# Fitting an antibody to the surface of RlpA

The surface this antibody Fv covers is made largely of loops, where aromatic rings lie among charged side chains and exposed backbone. It belongs to RlpA, a probable endolytic peptidoglycan transglycosylase from a Marinimicrobia bacterium.

Target sequence: MVYKGISSYYGPKFHGKLTANGEIFDMYGVTAAHKEFPFNTVTRVTNENNGKSLIIRINDRGPYVGDRILDCSFGAAKKLGFVSEGTAPVKIEILEWGDGEYMHHD

Starting design: VH: EVQLVESGGGLVQPGGSLRLSCAASGFTISDYSMNWVRQAPGKGLEWVSYIHAKSGVTYYADSVKGRFTISRDNAKNSLYLQMNSLRAEDTAVYYCARNPFDLFTMTMDWDGGYWGQGTLVTVSS VL: DIVMTQSPLSLPVTPGEPASISCRSSQSLLNLSGDNLLDWYLQKPGQSPQLLIYLASNRASGVPDRFSGSGSGTDFTLKISRVEAEDVGVYYCMQHLRGYTFGQGTRLEIK

Folding the sequences together gives this model.
């Protein structure tokens, strides 16, 4: 299960806000948003410009605007080496489909 | 042309079981996440269950957890809802609905969220 | 769980006049990418629901310009600038941030 497209990242102004699955977003963590993958899906993401790879867990929804397939944490973008570019072409490999569980914060 | 046709509804006693079917045509069912949504007579819409396209991961509303099971048969291009331990409050028209996200193209087709015409389940003694 | 509350539940309207339907969520529907995961559906008499508005403000294909959506976070509004006879039915908001939850519905009728 391999998917290709453009990734971006979201950053410090969202730090401490809730993700779609109800987690507190840690911008230094290693997480990402996807439009439809079950929450807690584990992926291997490769930056195709530089060959760097990272294991990233899906804990959020989106992005729905533009042609992007992934929106990752700042920490993930830093480890993948595309912070200065803002976006990168990525390959996404599914390592394990998530359970879809979410946390309630009332 | 995309079509979703539900069947298997009917009258059943409380505590009984019923299996609903949804025959899909015009698309491959494993390419789309699928839902069951119900509507009690004279009432609003209530989401019931979801199955993810490729993974087959399932979710359920709290009101049906442990009693209902969503499944699909890719060879028959069909979605199912097994309903056990039925209660009067399960009386509703049950709709089969396609999620608008196309997992093959990785895009939202907001016009691609199709619904069937529904099948009536009546739980009454 | 996210609770969706619509008002009014019944909305009689004179043809040609505007209509407005409110939808409130118990939690923000704004994701970290800046999208509001709130859609509007219309169920016409005897029909299955159909999508009107997606992501709070975008009209689905074929939906007339008299329909518009607005709002963000927890408060959303569907407006019809000039109600026509074909607009009769029940309007539902629906969140899809975590699972799926519909509002109670707003029945729009011509008086």
């Amino acid at each position: 299960m391999v998917y290709k497209g453009i990734s971006s990242y979201y950053g410090p102004k969202f730090h401490g806000k809730l993700t779609a699955n109800g987690e507190i977003f840690d911008m230094y963590g290693v997480t990402a948003a996807h439009k439809e993958f079950p929450f807690n899906t584990v992926t291997r993401v490769t930056n195709e410009n530089n060959g760097k790879s990272l294991i990233i867990r899906i804990n959020d929804r989106g992005p729905y605007v533009g042609d992007r397939i992934l929106d990752c944490s700042f920490g993930a973008a830093k480890k993948l080496g595309f912070v200065s570019e803002g976006t990168a072409p990525v390959k996404i490999e599914i390592l394990e489909w998530g359970d879809g569980e979410y946390m309630h914060h009332d | 042309e995309v079509q979703l046709v539900e069947s298997g509804g009917g009258l059943v006693q409380p505590g009984g079981s019923l299996r609903l079917s949804c025959a899909a045509s015009g698309f491959t069912i494993s390419d789309y996440s699928m839902n069951w949504v119900r509507q009690a007579p004279g009432k609003g819409l209530e989401w019931v269950s979801y199955i993810h396209a490729k993974s087959g991961v399932t979710y359920y509303a709290d009101s049906v957890k442990g009693r209902f099971t969503i499944s699909r048969d890719n060879a028959k291009n069909s979605l199912y809802l097994q309903m056990n331990s039925l209660r009067a409050e399960d009386t509703a028209v049950y709709y089969c609905a396609r999620n608008p996200f196309d997992l093959f193209t990785m895009t939202m087709d907001w016009d691609g969220g199709y619904w069937g015409q529904g099948t009536l389940v009546t739980v009454s003694s | 769980d996210i609770v969706m509350t619509q008002s009014p539940l019944s909305l009689p309207v004179t043809p040609g006049e505007p209509a407005s339907i409110s939808c409130r969520s118990s939690q923000s529907l704004l994701n970290l990418s800046g999208d509001n995961l709130l859609d509007w559906y219309l169920q016409k008499p005897g029909q299955s629901p159909q999508l009107l508005i997606y992501l709070a403000s975008n009209r689905a294909s074929g939906v007339p310009d008299r329909f518009s959506g607005s709002g963000s976070g927890t408060d959303f509004t569907l407006k019809i600038s000039r109600v026509e006879a074909e607009d009769v039915g029940v309007y539902y908001c629906m969140q899809h941030l975590r699972g799926y939850t519909f509002g109670q519905g707003t029945r729009l009728e011509i008086k």

All structures and binding outcomes here come from computation, not experiment. Binder residues carry H: for the heavy chain or L: for the light, and target residues have no prefix. Numbering is sequential along each chain. Each candidate is built from, and compared with, the best design so far.

## Around Tyr64 and CDR-H2

Problem: L:Leu37, in CDR-L1, rests against the target's Tyr64. What does shortening it with L:L37V do?

Solution: Predicted binding is essentially unchanged, and the starting design stays. Valine still reaches Tyr64, so leucine's extra length seems dispensable.

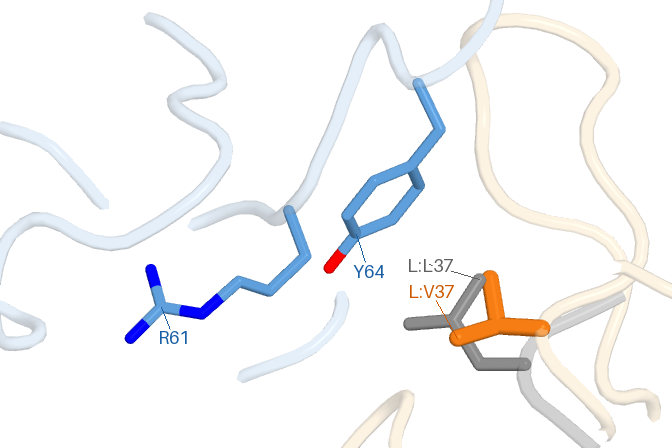
L:L37V beside Arg61 and Tyr64, with the old side chain gray, the new one orange and target residues blue. Dashes in these pictures mark polar contacts in a single prediction; the text goes by what most predictions agree on, which may be fewer bonds.

Problem: H:Ser55 in CDR-H2 touches Trp97, while L:Asp35 in CDR-L1 lies against Tyr64 and hydrogen-bonds to its backbone. How does H:S55Y/L:D35I fare?

Solution: Predicted affinity falls sharply, and the candidate is dropped. The calculation cannot place it reliably, so contacts offer no explanation. Isoleucine's side chain cannot keep the hydrogen bond and tyrosine may crowd Trp97; either could be responsible.

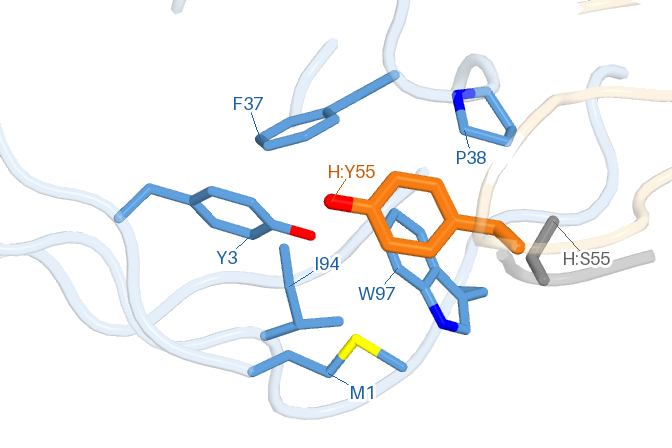
H:S55Y laid onto the earlier design's pose, near Phe37, Pro38 and Trp97.

Problem: L:His96 in CDR-L3 has no lasting contact with the target. Does L:H96F matter?

Solution: Predicted binding is improved, and the replacement is kept. Phenylalanine meets Tyr64, probably giving that ring a better nonpolar partner. Elsewhere, H:Tyr59 gains a hydrogen bond to the Gly100 backbone.

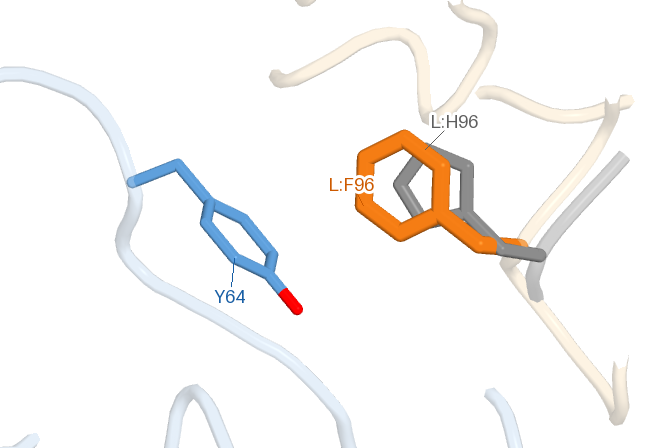
L:H96F with the target's Tyr64.

Problem: H:Tyr59 in CDR-H2 now both touches Gly100 and bonds to its backbone. What follows from H:Y59I?

Solution: This candidate is a better predicted binder and becomes the best design so far. Isoleucine stays against Gly100 without the bond, while framework residue L:Asp1 gains a hydrogen bond to His104 and a backbone-to-backbone one with His105. The benefit may therefore be indirect.

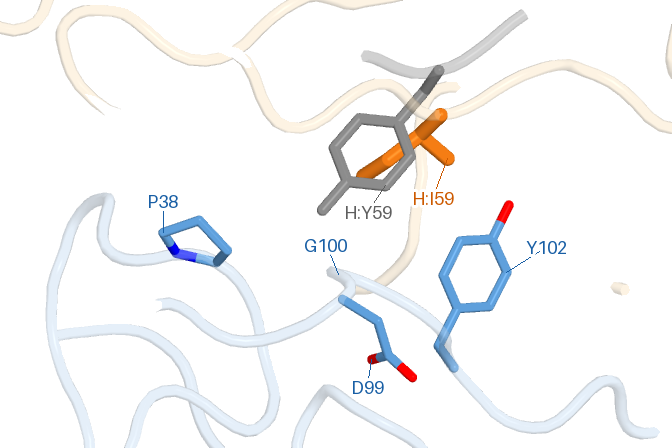
H:Y59I among Pro38, Asp99, Gly100 and Tyr102.

## The Ala20 and Glu36 patches

Problem: L:Leu97 in CDR-L3 covers Ala20. What happens when L:L97G removes its side chain?

Solution: The calculation strongly disfavors it, so leucine stays. Glycine only grazes Ala20, Phe39 and Arg61, and both new L:Asp1 bonds disappear. Lost packing and a more flexible loop are plausible causes.

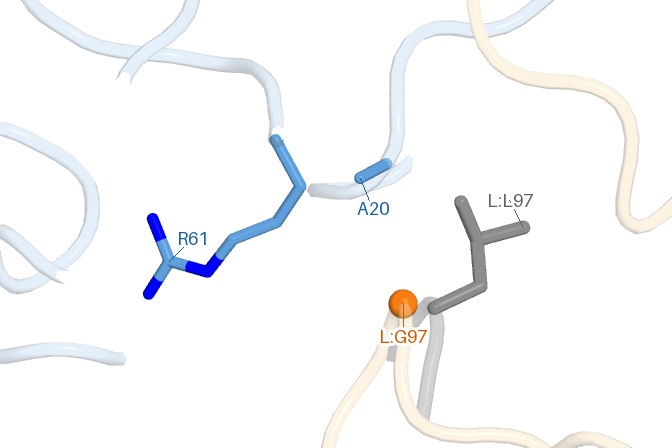
L:L97G near Ala20 and Arg61.

Problem: L:Leu55 in CDR-L2 contacts Tyr64, and L:Leu97 contacts Ala20. What is the effect of L:L55F/L:L97D?

Solution: Predicted binding is greatly reduced, and neither replacement is kept. No dependable bound arrangement emerges. Burying a charge against Ala20's methyl group could be costly, but so could a larger ring beside Tyr64.

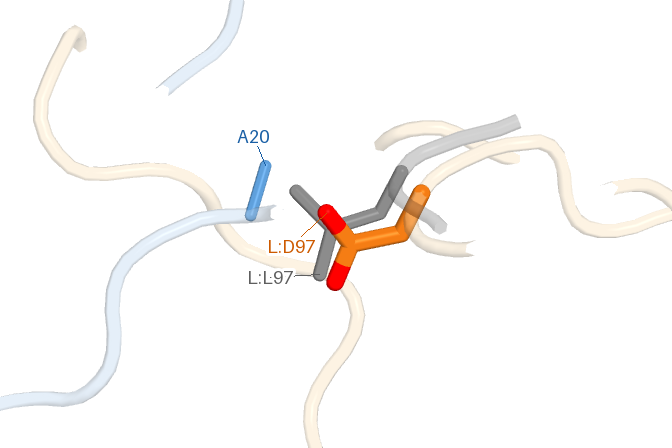
L:L97D with the target's Ala20.

Problem: H:His52 in CDR-H2 hydrogen-bonds to Glu36 and touches Pro38 and Trp97; L:Leu97 still sits on Ala20. How does H:H52F/L:L97V compare?

Solution: Predicted affinity rises, and both replacements carry forward. Phenylalanine lies along Glu36, Phe37 and Pro38, valine retains Ala20, and H:Met106 shifts from Phe37 to Ile69. Ring packing may outweigh the lost hydrogen bond, although the two contributions cannot be separated.

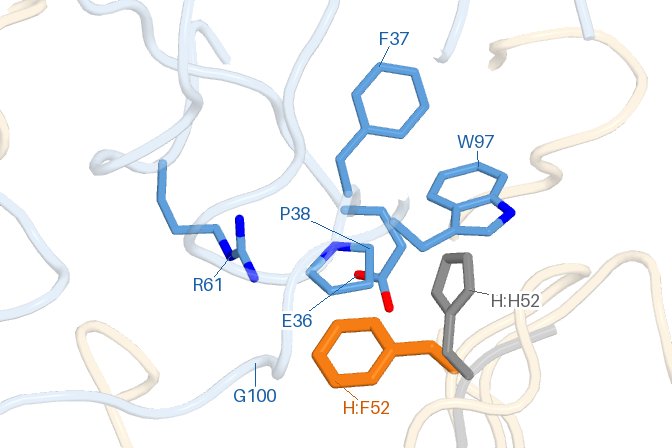
H:H52F near Glu36, Phe37, Pro38 and Trp97.

Problem: H:Tyr50 in CDR-H2 hydrogen-bonds to Glu36, and L:Leu32 in CDR-L1 nestles among Tyr10, Phe14 and Phe25. What does H:Y50R/L:L32V do?

Solution: It leaves predicted binding about the same and is not adopted. Arginine forms a salt bridge with Glu36 and H:Met106 regains Phe37, but valine misses Phe25 and H:Phe52 leaves Glu36. Gains and losses may cancel.

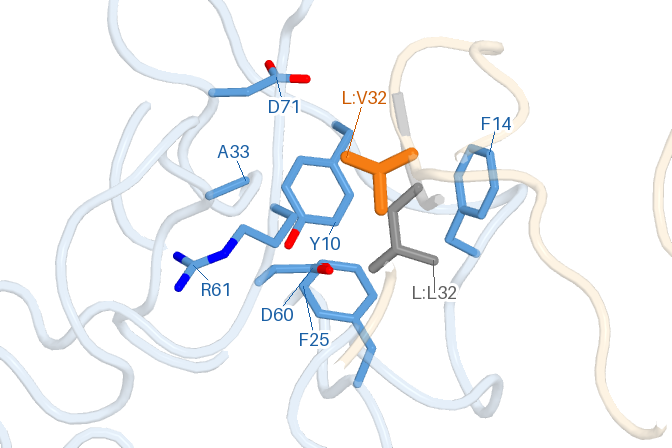
L:L32V among Tyr10, Phe14 and Phe25.

## CDR-L3 and the target's C-terminal stretch

Problem: H:Phe101 in CDR-H3 spans His34, Lys35 and Glu36. L:Arg98 in CDR-L3 bonds to the backbones of Thr19 and Ala20 and touches Ala20 and Tyr102. What comes of H:F101Y/L:R98Y?

Solution: The candidate is a poorer predicted binder and is set aside. H:Tyr101 keeps the same partners, whereas L:Tyr98 gives up the backbone bonds and lies against Phe39, Glu101 and Tyr102. Other contacts come and go, with L:Gln27 bonding to Tyr102 and L:Asp1 releasing His104. Losing arginine's bonds is a likely cause, though not tested alone.

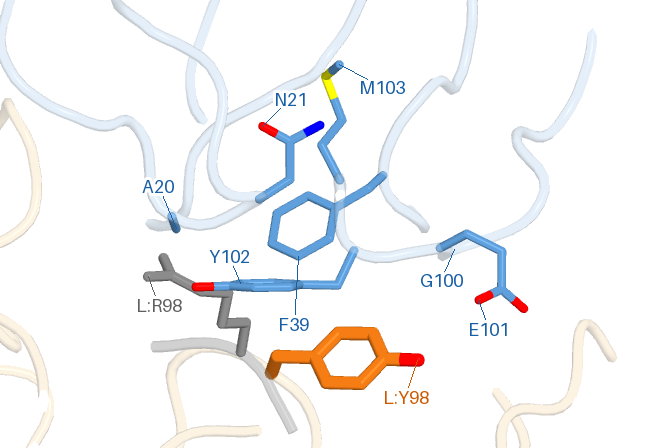
L:R98Y near Ala20, Phe39, Glu101 and Tyr102.

Problem: L:Phe96 rests on Tyr64. With the other replacements now in place, what does the reversal L:F96H do?

Solution: Predicted affinity falls, so phenylalanine remains. Histidine scarcely reaches Tyr64, supporting the idea that this position benefits from a nonpolar ring.

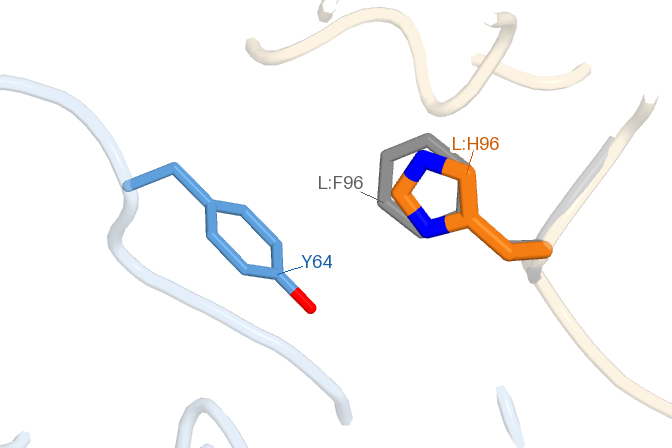
L:F96H beside Tyr64.

Problem: In CDR-L3, L:Phe96 contacts Tyr64 while L:Gly99 just brushes Tyr102. How does L:F96Y/L:G99F fare?

Solution: The pair is heavily disfavored by the calculation and discarded. L:Phe99 does engage Tyr102, but L:Tyr96 nearly loses Tyr64. The added hydroxyl may fit poorly, or replacing glycine may distort the loop.

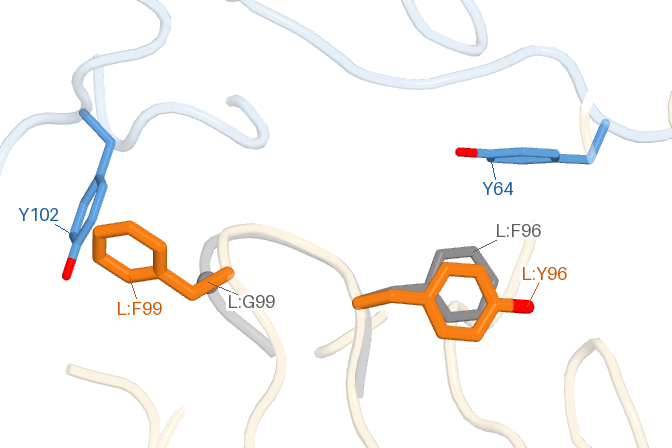
L:F96Y/L:G99F with Tyr64 and Tyr102.

Problem: H:Ile59 lies against Gly100. What happens if H:I59Y restores the original residue?

Solution: Predicted binding is practically unchanged, and isoleucine stays. Tyrosine recovers the Gly100 backbone bond and heavy-chain packing rearranges, but H:Tyr50 loses its bond to Glu36. Isoleucine's earlier advantage apparently depends on the surrounding sequence.

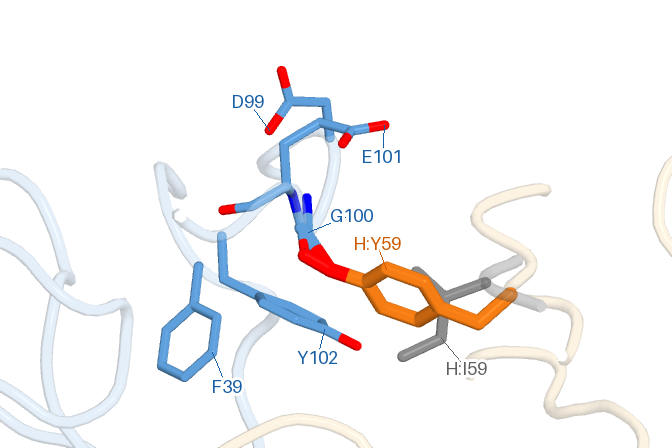
H:I59Y near Asp99, Gly100 and Glu101.

## From Asp71 across to Tyr3

Problem: H:Leu103 in CDR-H3 touches Tyr3 and Phe37. L:Ser33 in CDR-L1 sits against Pro63 and hydrogen-bonds to Asp71. What does H:L103E/L:S33W do?

Solution: It gives a much poorer predicted binder, which is dropped. Its position on the target is too uncertain to read contacts from. A charge among aromatic rings and a bulky indole in serine's place are both plausible liabilities.

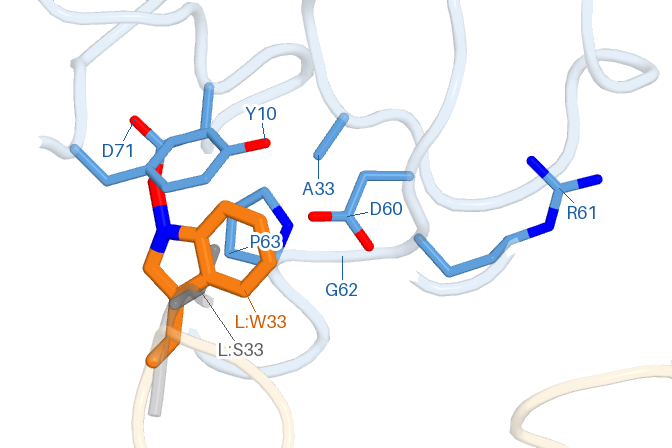
L:S33W near Tyr10, Pro63 and Asp71.

Problem: L:S33K alone puts a positive charge where serine meets Pro63 and Asp71. How does the prediction respond?

Solution: Predicted affinity falls steeply, and serine is retained. Lysine makes a salt bridge with Asp71 and touches Tyr10, yet Pro63 is released. The L:Asp35 bond and L:Phe96 packing at Tyr64 also vanish, as does the contact between H:Phe52 and Phe37. Accommodating the long side chain probably displaces the binder.

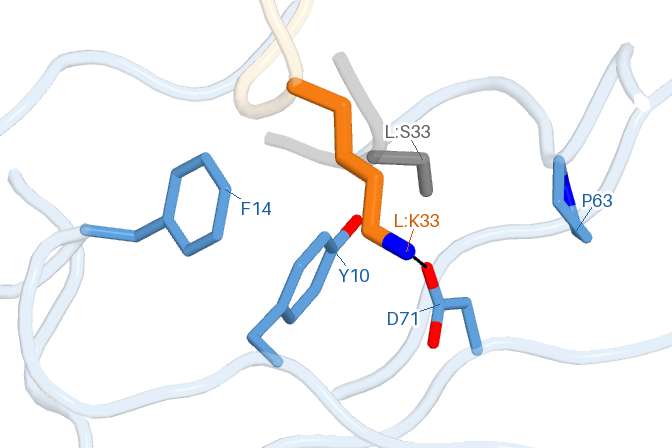
L:S33K among Tyr10, Phe14, Pro63 and Asp71.

Problem: H:Phe101 covers His34, Lys35 and Glu36, and L:Asp35 holds Tyr64 through packing and a backbone hydrogen bond. What results from H:F101L/L:D35T?

Solution: Predicted binding is severely reduced, so the best design so far stands. Leucine misses His34, threonine merely skims Tyr64 and Val65, and L:Ser33 slips off Pro63. Both candidates lacking L:Asp35 fare badly, suggesting its bond matters, but each carries another replacement.

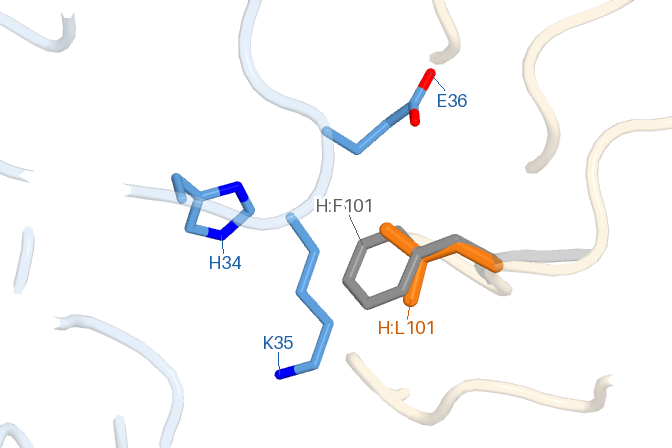
H:F101L alongside His34, Lys35 and Glu36.

Problem: L:Val97 touches Ala20. What does enlarging it with L:V97F do?

Solution: The calculation disfavors the replacement, and valine stays. Phenylalanine reaches Thr19 as well as Ala20, while across the interface H:Met106 takes over Phe37 from H:Leu103. The ring may nudge the binder, though the contacts do not clearly explain the loss.

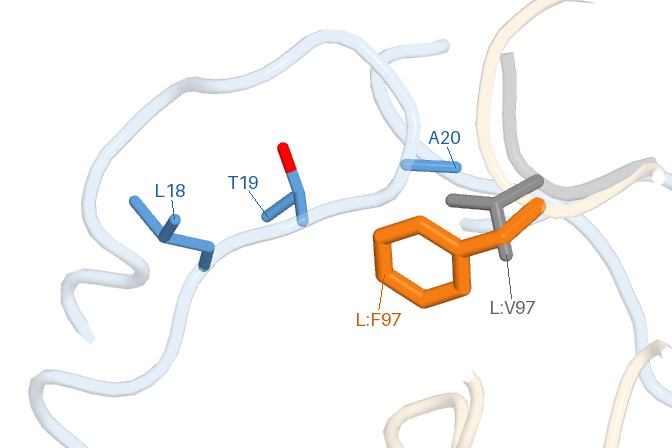
L:V97F beside Leu18, Thr19 and Ala20.

Problem: Within CDR-H3, H:Phe101 contacts His34, Lys35 and Glu36, and H:Met106 contacts Tyr3, His34 and Ile69. How does H:F101Y/H:M106Q compare?

Solution: Predicted binding is improved, and both replacements are kept. Tyrosine retains Lys35 and Glu36, while glutamine stays on Tyr3 and hydrogen-bonds to the Lys4 backbone. That bond may repay the lost packing on His34 and Ile69, but neither replacement is tested alone.

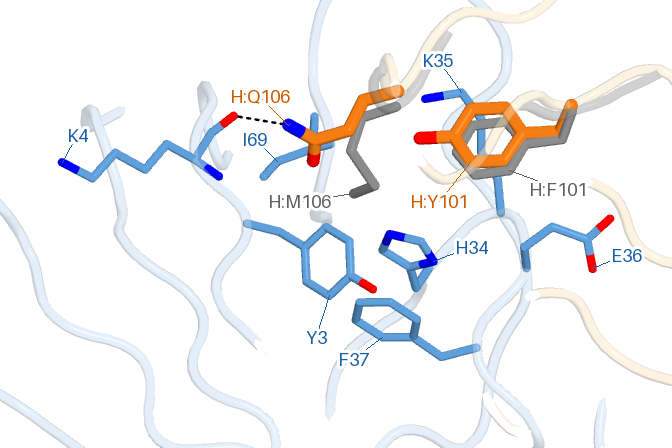
H:F101Y/H:M106Q near Tyr3, Lys4, His34, Lys35 and Glu36.

## The whole interface

This last candidate is the best overall, a far better predicted binder than the start, with a confidently modelled interface. It carries H:H52F/H:Y59I/H:F101Y/H:M106Q/L:H96F/L:L97V.

Final design: VH: EVQLVESGGGLVQPGGSLRLSCAASGFTISDYSMNWVRQAPGKGLEWVSYIFAKSGVTIYADSVKGRFTISRDNAKNSLYLQMNSLRAEDTAVYYCARNPYDLFTQTMDWDGGYWGQGTLVTVSS VL: DIVMTQSPLSLPVTPGEPASISCRSSQSLLNLSGDNLLDWYLQKPGQSPQLLIYLASNRASGVPDRFSGSGSGTDFTLKISRVEAEDVGVYYCMQFVRGYTFGQGTRLEIK

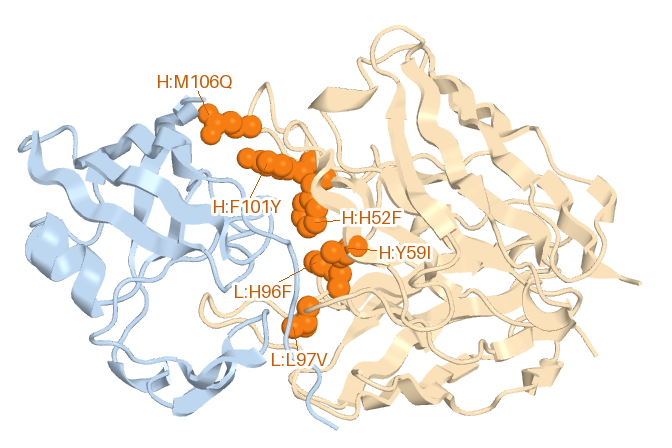
The final complex, with the target pale blue, the binder pale orange and side chains that differ from the start as orange spheres.

The predictions favor surrounding Tyr64 with nonpolar side chains: L:Leu37, L:Leu55, H:Met108, H:Trp110 and, with the clearest evidence, L:Phe96. Ala20 suits an aliphatic residue at L:97, and L:Leu32 covers the aromatic cluster of Tyr10, Phe14 and Phe25. In the favored model, Glu36 takes hydrogen bonds from H:Ser33, H:Tyr50 and H:Asn99 and is flanked by rings at H:52 and H:101, while H:Leu103 covers Tyr3 and Phe37.

The favored design also pairs polar side chains with target backbone: L:Asp35 at Tyr64, L:Arg98 at Thr19 and Ala20, and H:Gln106 at Lys4, although the evidence for each comes from paired replacements. Beside Asp71, small, polar L:Ser33 is preferred.

The calculations argue against long or bulky residues at L:33, glycine or phenylalanine at L:97 and, less certainly, acidic groups on nonpolar patches. An added salt bridge or contact need not raise predicted affinity when established contacts are lost along with it.